# Mutating a nanobody against an NfeD-like domain

The surface this nanobody covers is made mostly of β-strands, where aromatic and aliphatic side chains mingle with charged ones, and extends to both ends of the target's chain. The target is an NfeD-like C-terminal domain-containing protein from Gammaproteobacteria.

Target sequence: MLFRIIELTQGNLNNNHLYLSSIIDLFPADSIGGPNESELGAQLEIHCGIAEPILTDIAGDKKIFRKRSWVGDFFQSHSLSAGNRIIIEKTGINRYHIYPVRA

Starting nanobody: QVQLVESGGGLVQAGGSLRLSCAASGIISSINIEAWYRQDPGKQRALVARIFPFLPNYYDDSVKGRFTISRDNAKNTVHLQMNSLKPEDTAVYYCNALDVEEEEEYWGQGTQVTVSS

Folding the sequences together gives this model.
Amino acid sequence: MLFRIIELTQGNLNNNHLYLSSIIDLFPADSIGGPNESELGAQLEIHCGIAEPILTDIAGDKKIFRKRSWVGDFFQSHSLSAGNRIIIEKTGINRYHIYPVRA
Amino acid sequence: QVQLVESGGGLVQAGGSLRLSCAASGIISSINIEAWYRQDPGKQRALVARIFPFLPNYYDDSVKGRFTISRDNAKNTVHLQMNSLKPEDTAVYYCNALDVEEEEEYWGQGTQVTVSS
Repeated sequence: MLFRIIELTQGNLNNNHLYLSSIIDLFPADSIGGPNESELGAQLEIHCGIAEPILTDIAGDKKIFRKRSWVGDFFQSHSLSAGNRIIIEKTGINRYHIYPVRA
Repeated sequence: QVQLVESGGGLVQAGGSLRLSCAASGIISSINIEAWYRQDPGKQRALVARIFPFLPNYYDDSVKGRFTISRDNAKNTVHLQMNSLKPEDTAVYYCNALDVEEEEEYWGQGTQVTVSS
């Protein structure tokens, strides 16, 4: 299955994190790097509706995207709050689209 | 339960047009996210165009201005109008639908598009 749904928590919003542990099987194993930049995994191309795609791996300690500055902008641009859902979809080789679900 | 049936593929000369159609049968939730993907031999499927329920439609950079995705809600049908076709557009094209409430994805059987120079 090429997509997963995440229900956002206040923790996601407070920390500008997307926690990937429950959906880690959507991502290539070689994209999971170590805890710091000296141990980068393969880069993923993230399309989240912001003008430029984000290039990032997954930090292996917390299972989050290593680059996080875009996450807060994504949350704010869609007025997302706890209990809202987002879709993470694999849309090509190492390419992912992330977008909100509005019920 | 839900079946997607694609039509409209075929052989066309460069510069020509095709209109792909995808008809859904069965009951899908009120929140449907629909797309067209393409697949080259030996590669993973890649998104070409997507209808979002509350965002502007997405198009891959390679098709912007040439392809248009649209939906006929009365017929529960999604279309991809493909204009100014190039040999590089040659691929198998797949209709895709995501059922958010059921957390299911549906795929058509694929339709071949071949653009000759």

All structures here are predicted, and every verdict on binding is computed from them rather than measured. Each step mutates the incumbent, the best design so far, and is compared with it. Mutated residues belong to the nanobody and their contact partners to the target. Numbering is sequential along each chain, without an antibody scheme.

## Pro53→Asp

Pro53, in CDR2, has no stable contact with the target. What does aspartate do here?

Prediction: Computed binding goes up, and this design becomes the incumbent. Asp53 forms a salt bridge with target Arg102, so the gain probably comes from pairing opposite charges.

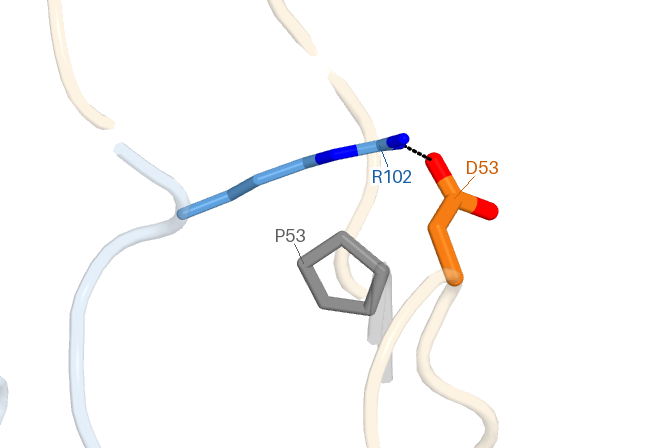
Pro53→Asp beside target Arg102, with the old side chain gray, the new one orange and target residues blue. The close-ups each come from a single predicted structure, whose polar contacts are dashed; the text goes by what most predictions agree on, which may be fewer bonds.

## Asn32→Tyr, Ile33→Gly and Leu98→Lys

In CDR1, Asn32 grazes target Arg102 and Ile33 rests on Tyr99, while Leu98 in CDR3 lies against Phe3. What if all three change?

Prediction: The trio is expected to enhance affinity and is carried forward. Tyr32 spreads across target Ile87, Tyr99, Pro100 and Val101 and hydrogen-bonds to the Pro100 backbone. Lys98 keeps Phe3 and adds a salt bridge with Glu89, while Gly33 makes no lasting contact. Both the added burial and the charge pair could help, but this step cannot separate them.

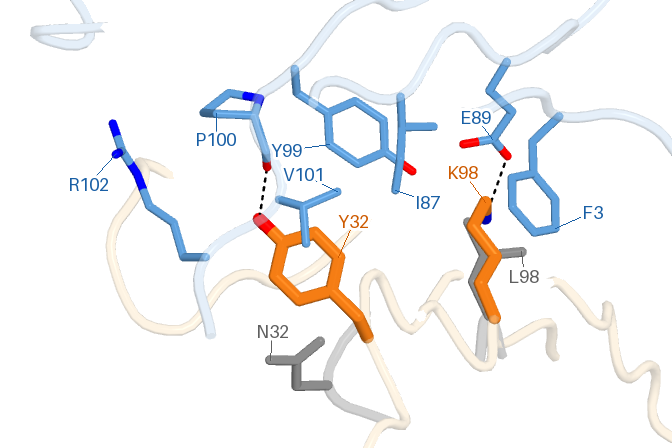
Asn32→Tyr and Leu98→Lys with target Phe3, Ile87, Glu89 and Tyr99 through Arg102.

## Phe54→Tyr

Phe54, in CDR2, leans on target Arg102. Does adding a hydroxyl matter?

Prediction: Computed binding holds level, so the incumbent stays. Tyr54 finds no consistent partner and the nanobody's Leu55 loses target His78, suggesting that neither original contact contributes much.

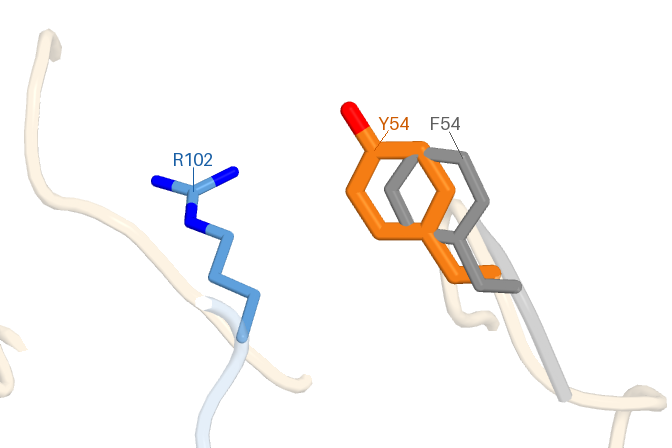
Phe54→Tyr near target Arg102.

## Tyr58→Thr

Tyr58, in CDR2, sits against target His97. How does the smaller threonine fare?

Prediction: Expected affinity is about the same, and the mutation is not kept. Thr58 only brushes His97, so a ring seems optional here.

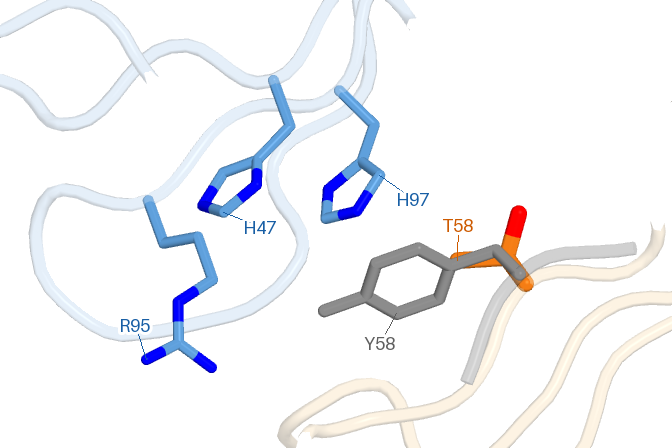
Tyr58→Thr with target His47, Arg95 and His97.

## Glu105→Asp

Glu105, in CDR3, lies on target Met1 and Phe3 and hydrogen-bonds to the Leu2 backbone. What follows from shortening it?

Prediction: The incumbent remains, as computed binding hardly moves. Asp105 still meets Met1 and Phe3 but drops the hydrogen bond, which is apparently worth little.

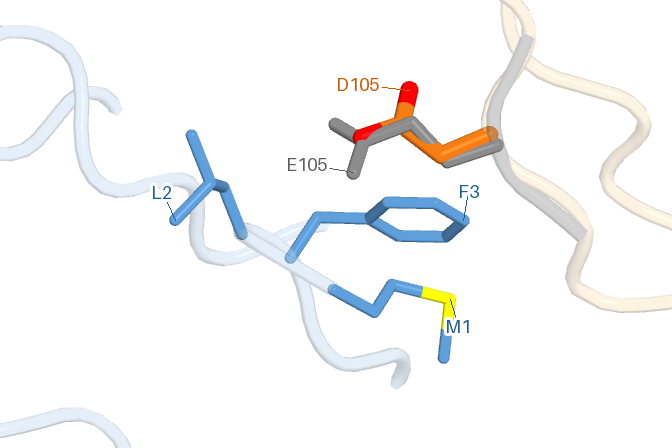
Glu105→Asp beside target Met1, Leu2 and Phe3.

## Phe52→Trp, Lys98→Tyr and Glu104→Asp

Phe52, in CDR2, contacts target Tyr99. In CDR3, Lys98 touches Phe3 and pairs with Glu89, and Glu104 skims Met1 and Phe3. How do two bulkier residues and a shorter acid fare?

Prediction: Computed binding goes down sharply, and the set is discarded. Trp52 and Tyr98 each hydrogen-bond to target Glu89 and Tyr99, and Asp104 stays marginal. However, the Lys98 salt bridge is gone, and the nanobody's Tyr37, Leu47 and Arg50 each lose a contact. Crowding may outweigh the new bonds, though no single mutation can be blamed.

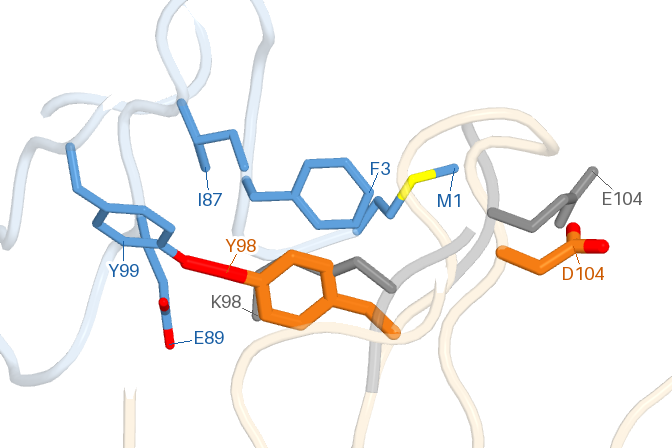
Lys98→Tyr and Glu104→Asp with target Met1, Phe3, Ile87, Glu89 and Tyr99.

## Phe54→Leu, Leu55→Lys and Val100→Tyr

In CDR2, Phe54 touches target Arg102 and Leu55 meets His78 and Pro100, while Val100 in CDR3 contacts Val101. What happens when these are replaced together?

Prediction: The combination is expected to reduce affinity greatly and is dropped. The model cannot place the nanobody reliably, so there are no trustworthy contacts to explain the loss.

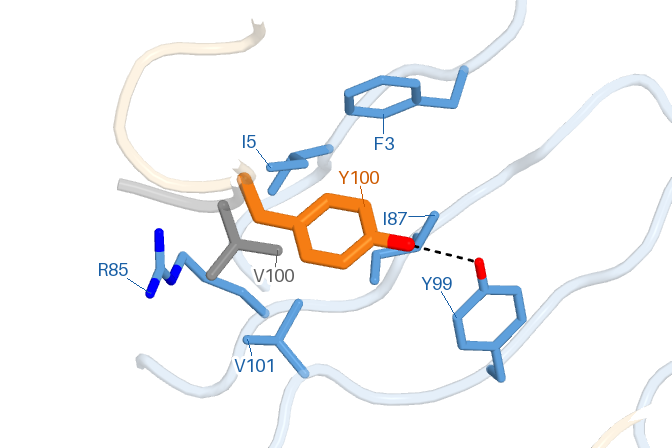
Val100→Tyr with target Phe3, Ile5, Arg85, Ile87, Tyr99 and Val101.

## Phe52→Val

Phe52 rests its ring on target Tyr99. What does valine make of that position?

Prediction: No real change in affinity is expected, and the incumbent stands. Val52 still reaches Tyr99, so a small hydrophobic group appears sufficient.

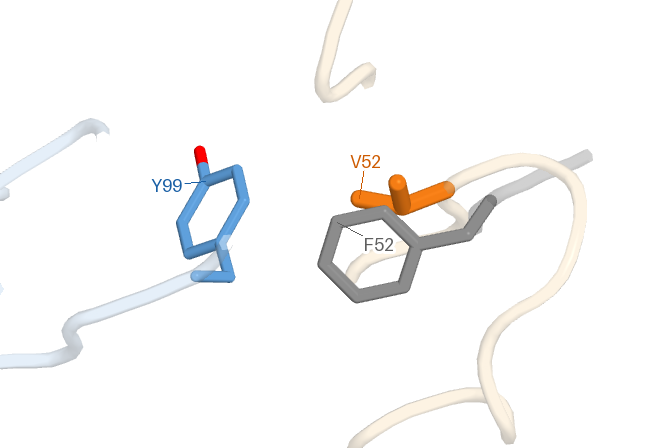
Phe52→Val beside target Tyr99.

## Glu103→Arg

Glu103, in CDR3, lies along target Ile5. Does reversing its charge make a difference?

Prediction: Computed binding is essentially unchanged, so glutamate stays. Arg103 also touches Ile5, which suggests that the contact uses the side chain's carbon stem, whatever its charge.

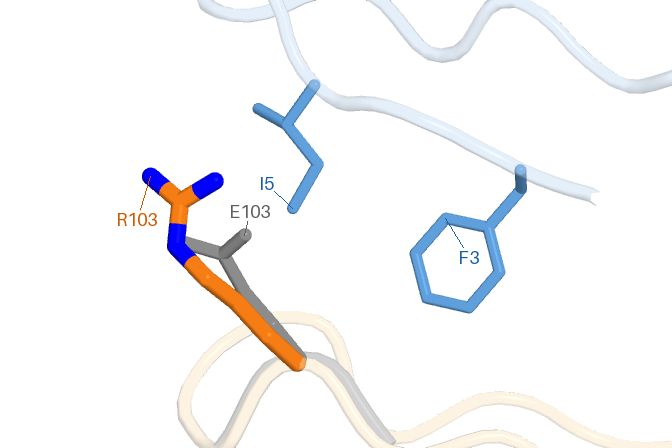
Glu103→Arg with target Phe3 and Ile5.

## Glu105→Trp

Glu105 touches target Met1 and Phe3 and bonds to the Leu2 backbone. How does a large aromatic compare?

Prediction: Tryptophan is expected to reduce affinity and is set aside. It contacts all three residues without the hydrogen bond. Since aspartate loses that bond at no clear cost, the rigid bulk is the likelier problem.

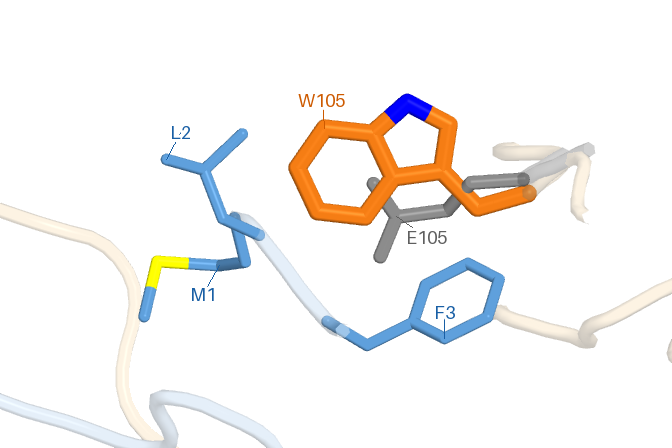
Glu105→Trp with target Met1, Leu2 and Phe3.

## Phe52→Tyr

Phe52 meets target Tyr99. What is the effect of a hydroxyl on this ring?

Prediction: Computed binding goes down, leaving the incumbent in place. Tyr52 keeps Tyr99 but gains no hydrogen bond, and the nanobody's Leu55 loses target Pro100. Given that valine is tolerated, the site may lack room for a longer, polar-tipped side chain.

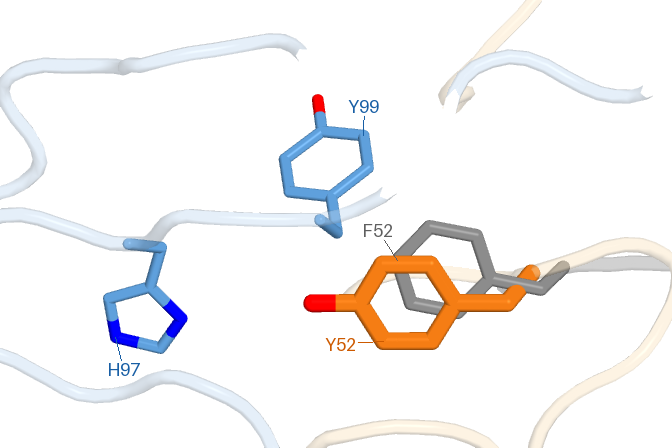
Phe52→Tyr with target His97 and Tyr99.

## Phe54→Ile

Phe54 lies against target Arg102. What if a branched aliphatic replaces it?

Prediction: Expected affinity stays much as it is, and phenylalanine is retained. Like tyrosine, Ile54 has no persistent contact, reinforcing the impression that this position is peripheral.

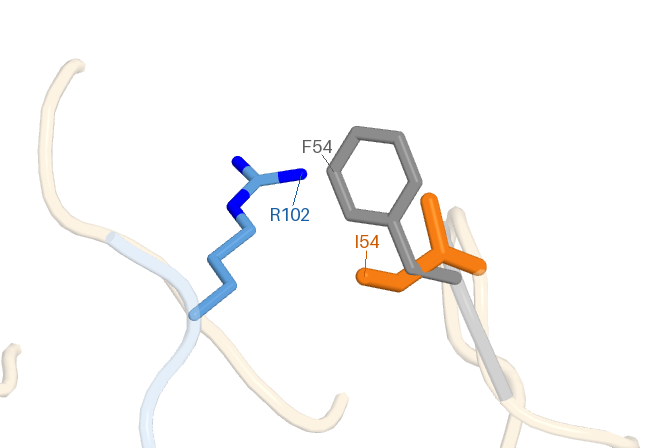
Phe54→Ile near target Arg102.

## Glu105→Met

Glu105 contacts target Met1, Phe3 and the Leu2 backbone. How does an uncharged, flexible side chain do?

Prediction: Methionine is expected to enhance affinity, giving a new incumbent. Met105 touches target Met1, Phe3 and Glu89. Elsewhere, the nanobody's Arg50 and Phe52 gain contact with target His97, and Arg50 hydrogen-bonds to Tyr99, though Lys98 lies less closely on Glu89. A pliable nonpolar chain plausibly suits this greasy patch better than either acid or a stiff indole.

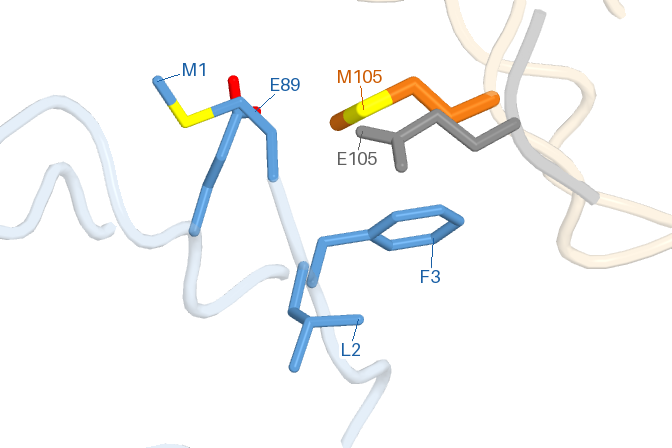
Glu105→Met with target Met1, Leu2, Phe3 and Glu89.

## Arg50→Asp, Phe52→Ile and Tyr58→Leu

In CDR2, Arg50 forms a salt bridge with target Glu89 and hydrogen bonds with His97 and Tyr99. Phe52 touches those same two rings, and Tyr58 contacts His97 and bonds to His47. What comes of changing all three?

Prediction: Computed binding shows little difference, and the incumbent is kept. Asp50 retains a hydrogen bond to His97 but sits near the like-charged Glu89. Ile52 keeps Tyr99, and Leu58 touches both histidines. New contacts from the nanobody's Tyr32, Tyr37 and Lys98 may compensate, but why the charge reversal costs so little is unclear.

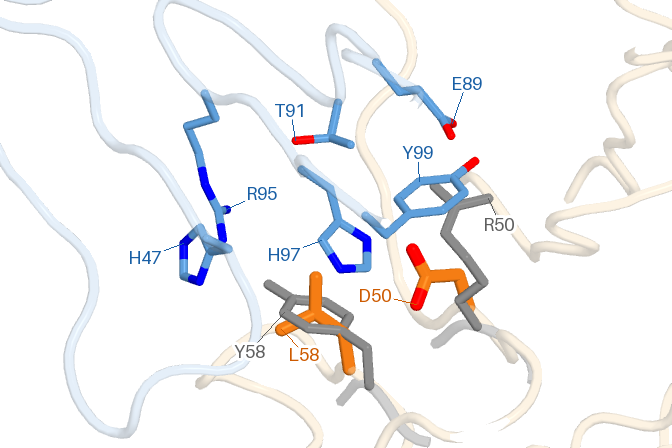
Arg50→Asp and Tyr58→Leu with target His47, Glu89, Thr91, Arg95, His97 and Tyr99.

## Arg50→Val

Arg50 links target Glu89, His97 and Tyr99. What does valine alone do here?

Prediction: A steep fall in computed binding rules it out. Val50 makes no steady contact, and the nanobody's Tyr37 loses target Glu89 and Thr91. Because the aspartate-containing design holds level, the need may be for a polar partner at this site more than for the salt bridge itself.

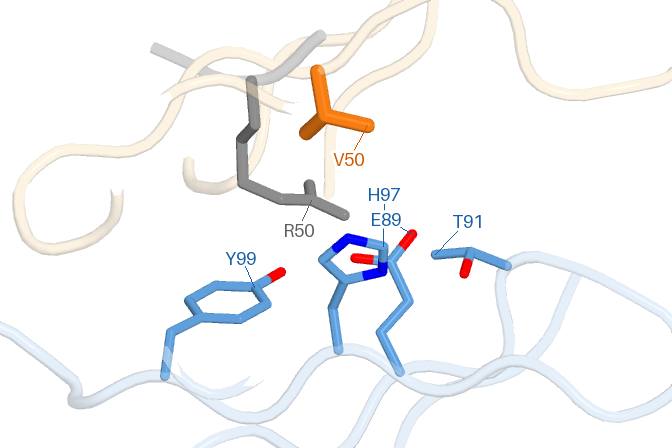
Arg50→Val with target Glu89, Thr91, His97 and Tyr99.

## Tyr32→Arg, Gly33→Asp and Leu55→Phe

Tyr32 covers target Ile87 and Tyr99 through Val101, bonding to the Pro100 backbone. Gly33 just grazes Tyr99, and Leu55 touches His78 and Pro100. How do two charges and a new ring fare?

Prediction: These mutations are expected to reduce affinity severely and are not kept. No dependable binding arrangement emerges. Putting charges against a largely nonpolar patch could be responsible, but the culprit is unknown.

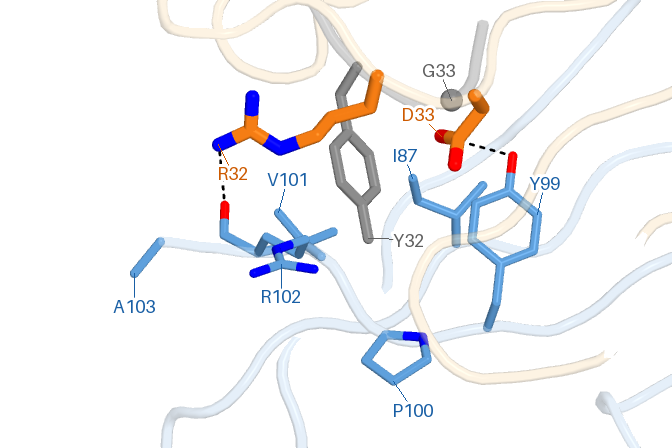
Tyr32→Arg and Gly33→Asp with target Ile87 and Tyr99 through Ala103.

## Tyr32→Ile

Tyr32 spans target Ile87, Tyr99, Pro100 and Val101, with a hydrogen bond to the Pro100 backbone. What happens with isoleucine?

Prediction: Computed binding goes down, so tyrosine stays. Ile32 reaches only Ile87, implying that hydrophobicity alone cannot replace the ring's reach and its hydroxyl.

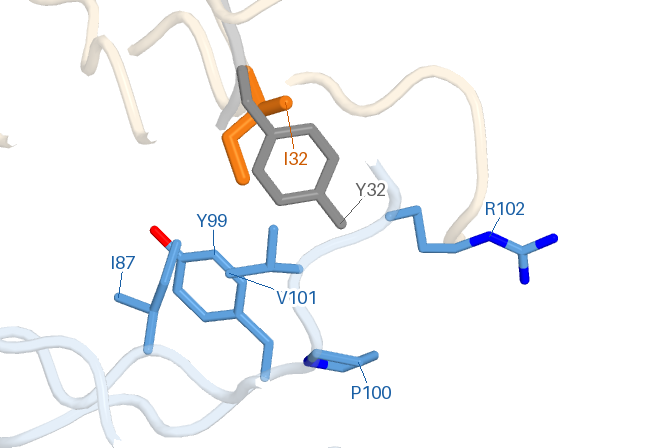
Tyr32→Ile with target Ile87 and Tyr99 through Arg102.

## The best design and what the target wants

The best design is the incumbent, which carries Asn32→Tyr, Ile33→Gly, Pro53→Asp, Leu98→Lys and Glu105→Met. Its interface is confidently modelled, and its predicted affinity is far above that of the start.

Final nanobody: QVQLVESGGGLVQAGGSLRLSCAASGIISSIYGEAWYRQDPGKQRALVARIFDFLPNYYDDSVKGRFTISRDNAKNTVHLQMNSLKPEDTAVYYCNAKDVEEEEMYWGQGTQVTVSS

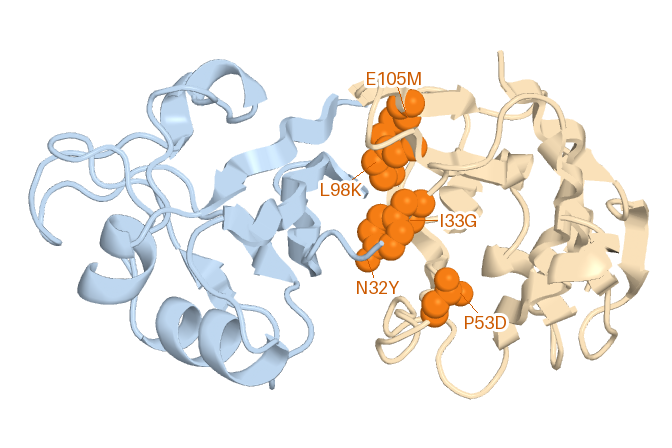
The final complex, with the target pale blue, the nanobody pale orange and side chains that differ from the start as orange spheres.

The predictions favor tyrosine at nanobody position 32, covering target Ile87 and Tyr99 through Val101, and flexible methionine at 105, against target Met1 and Phe3. Position 50 appears to need a polar side chain, with arginine engaging target Glu89, His97 and Tyr99. Lys98 also pairs with Glu89, though its contribution is never isolated. Aspartate at 53 helps when introduced, but its salt bridge is absent from the final model. The nanobody's framework residues Tyr37, Leu47 and Asp60 hold target Glu89, Thr91 and Arg95 and remain untested.

Position 52 suits a hydrophobic residue no larger than phenylalanine, while 54, 58 and 103 tolerate the single substitutions tried. The predictions argue against valine at 50, isoleucine at 32, tyrosine at 52 and tryptophan at 105.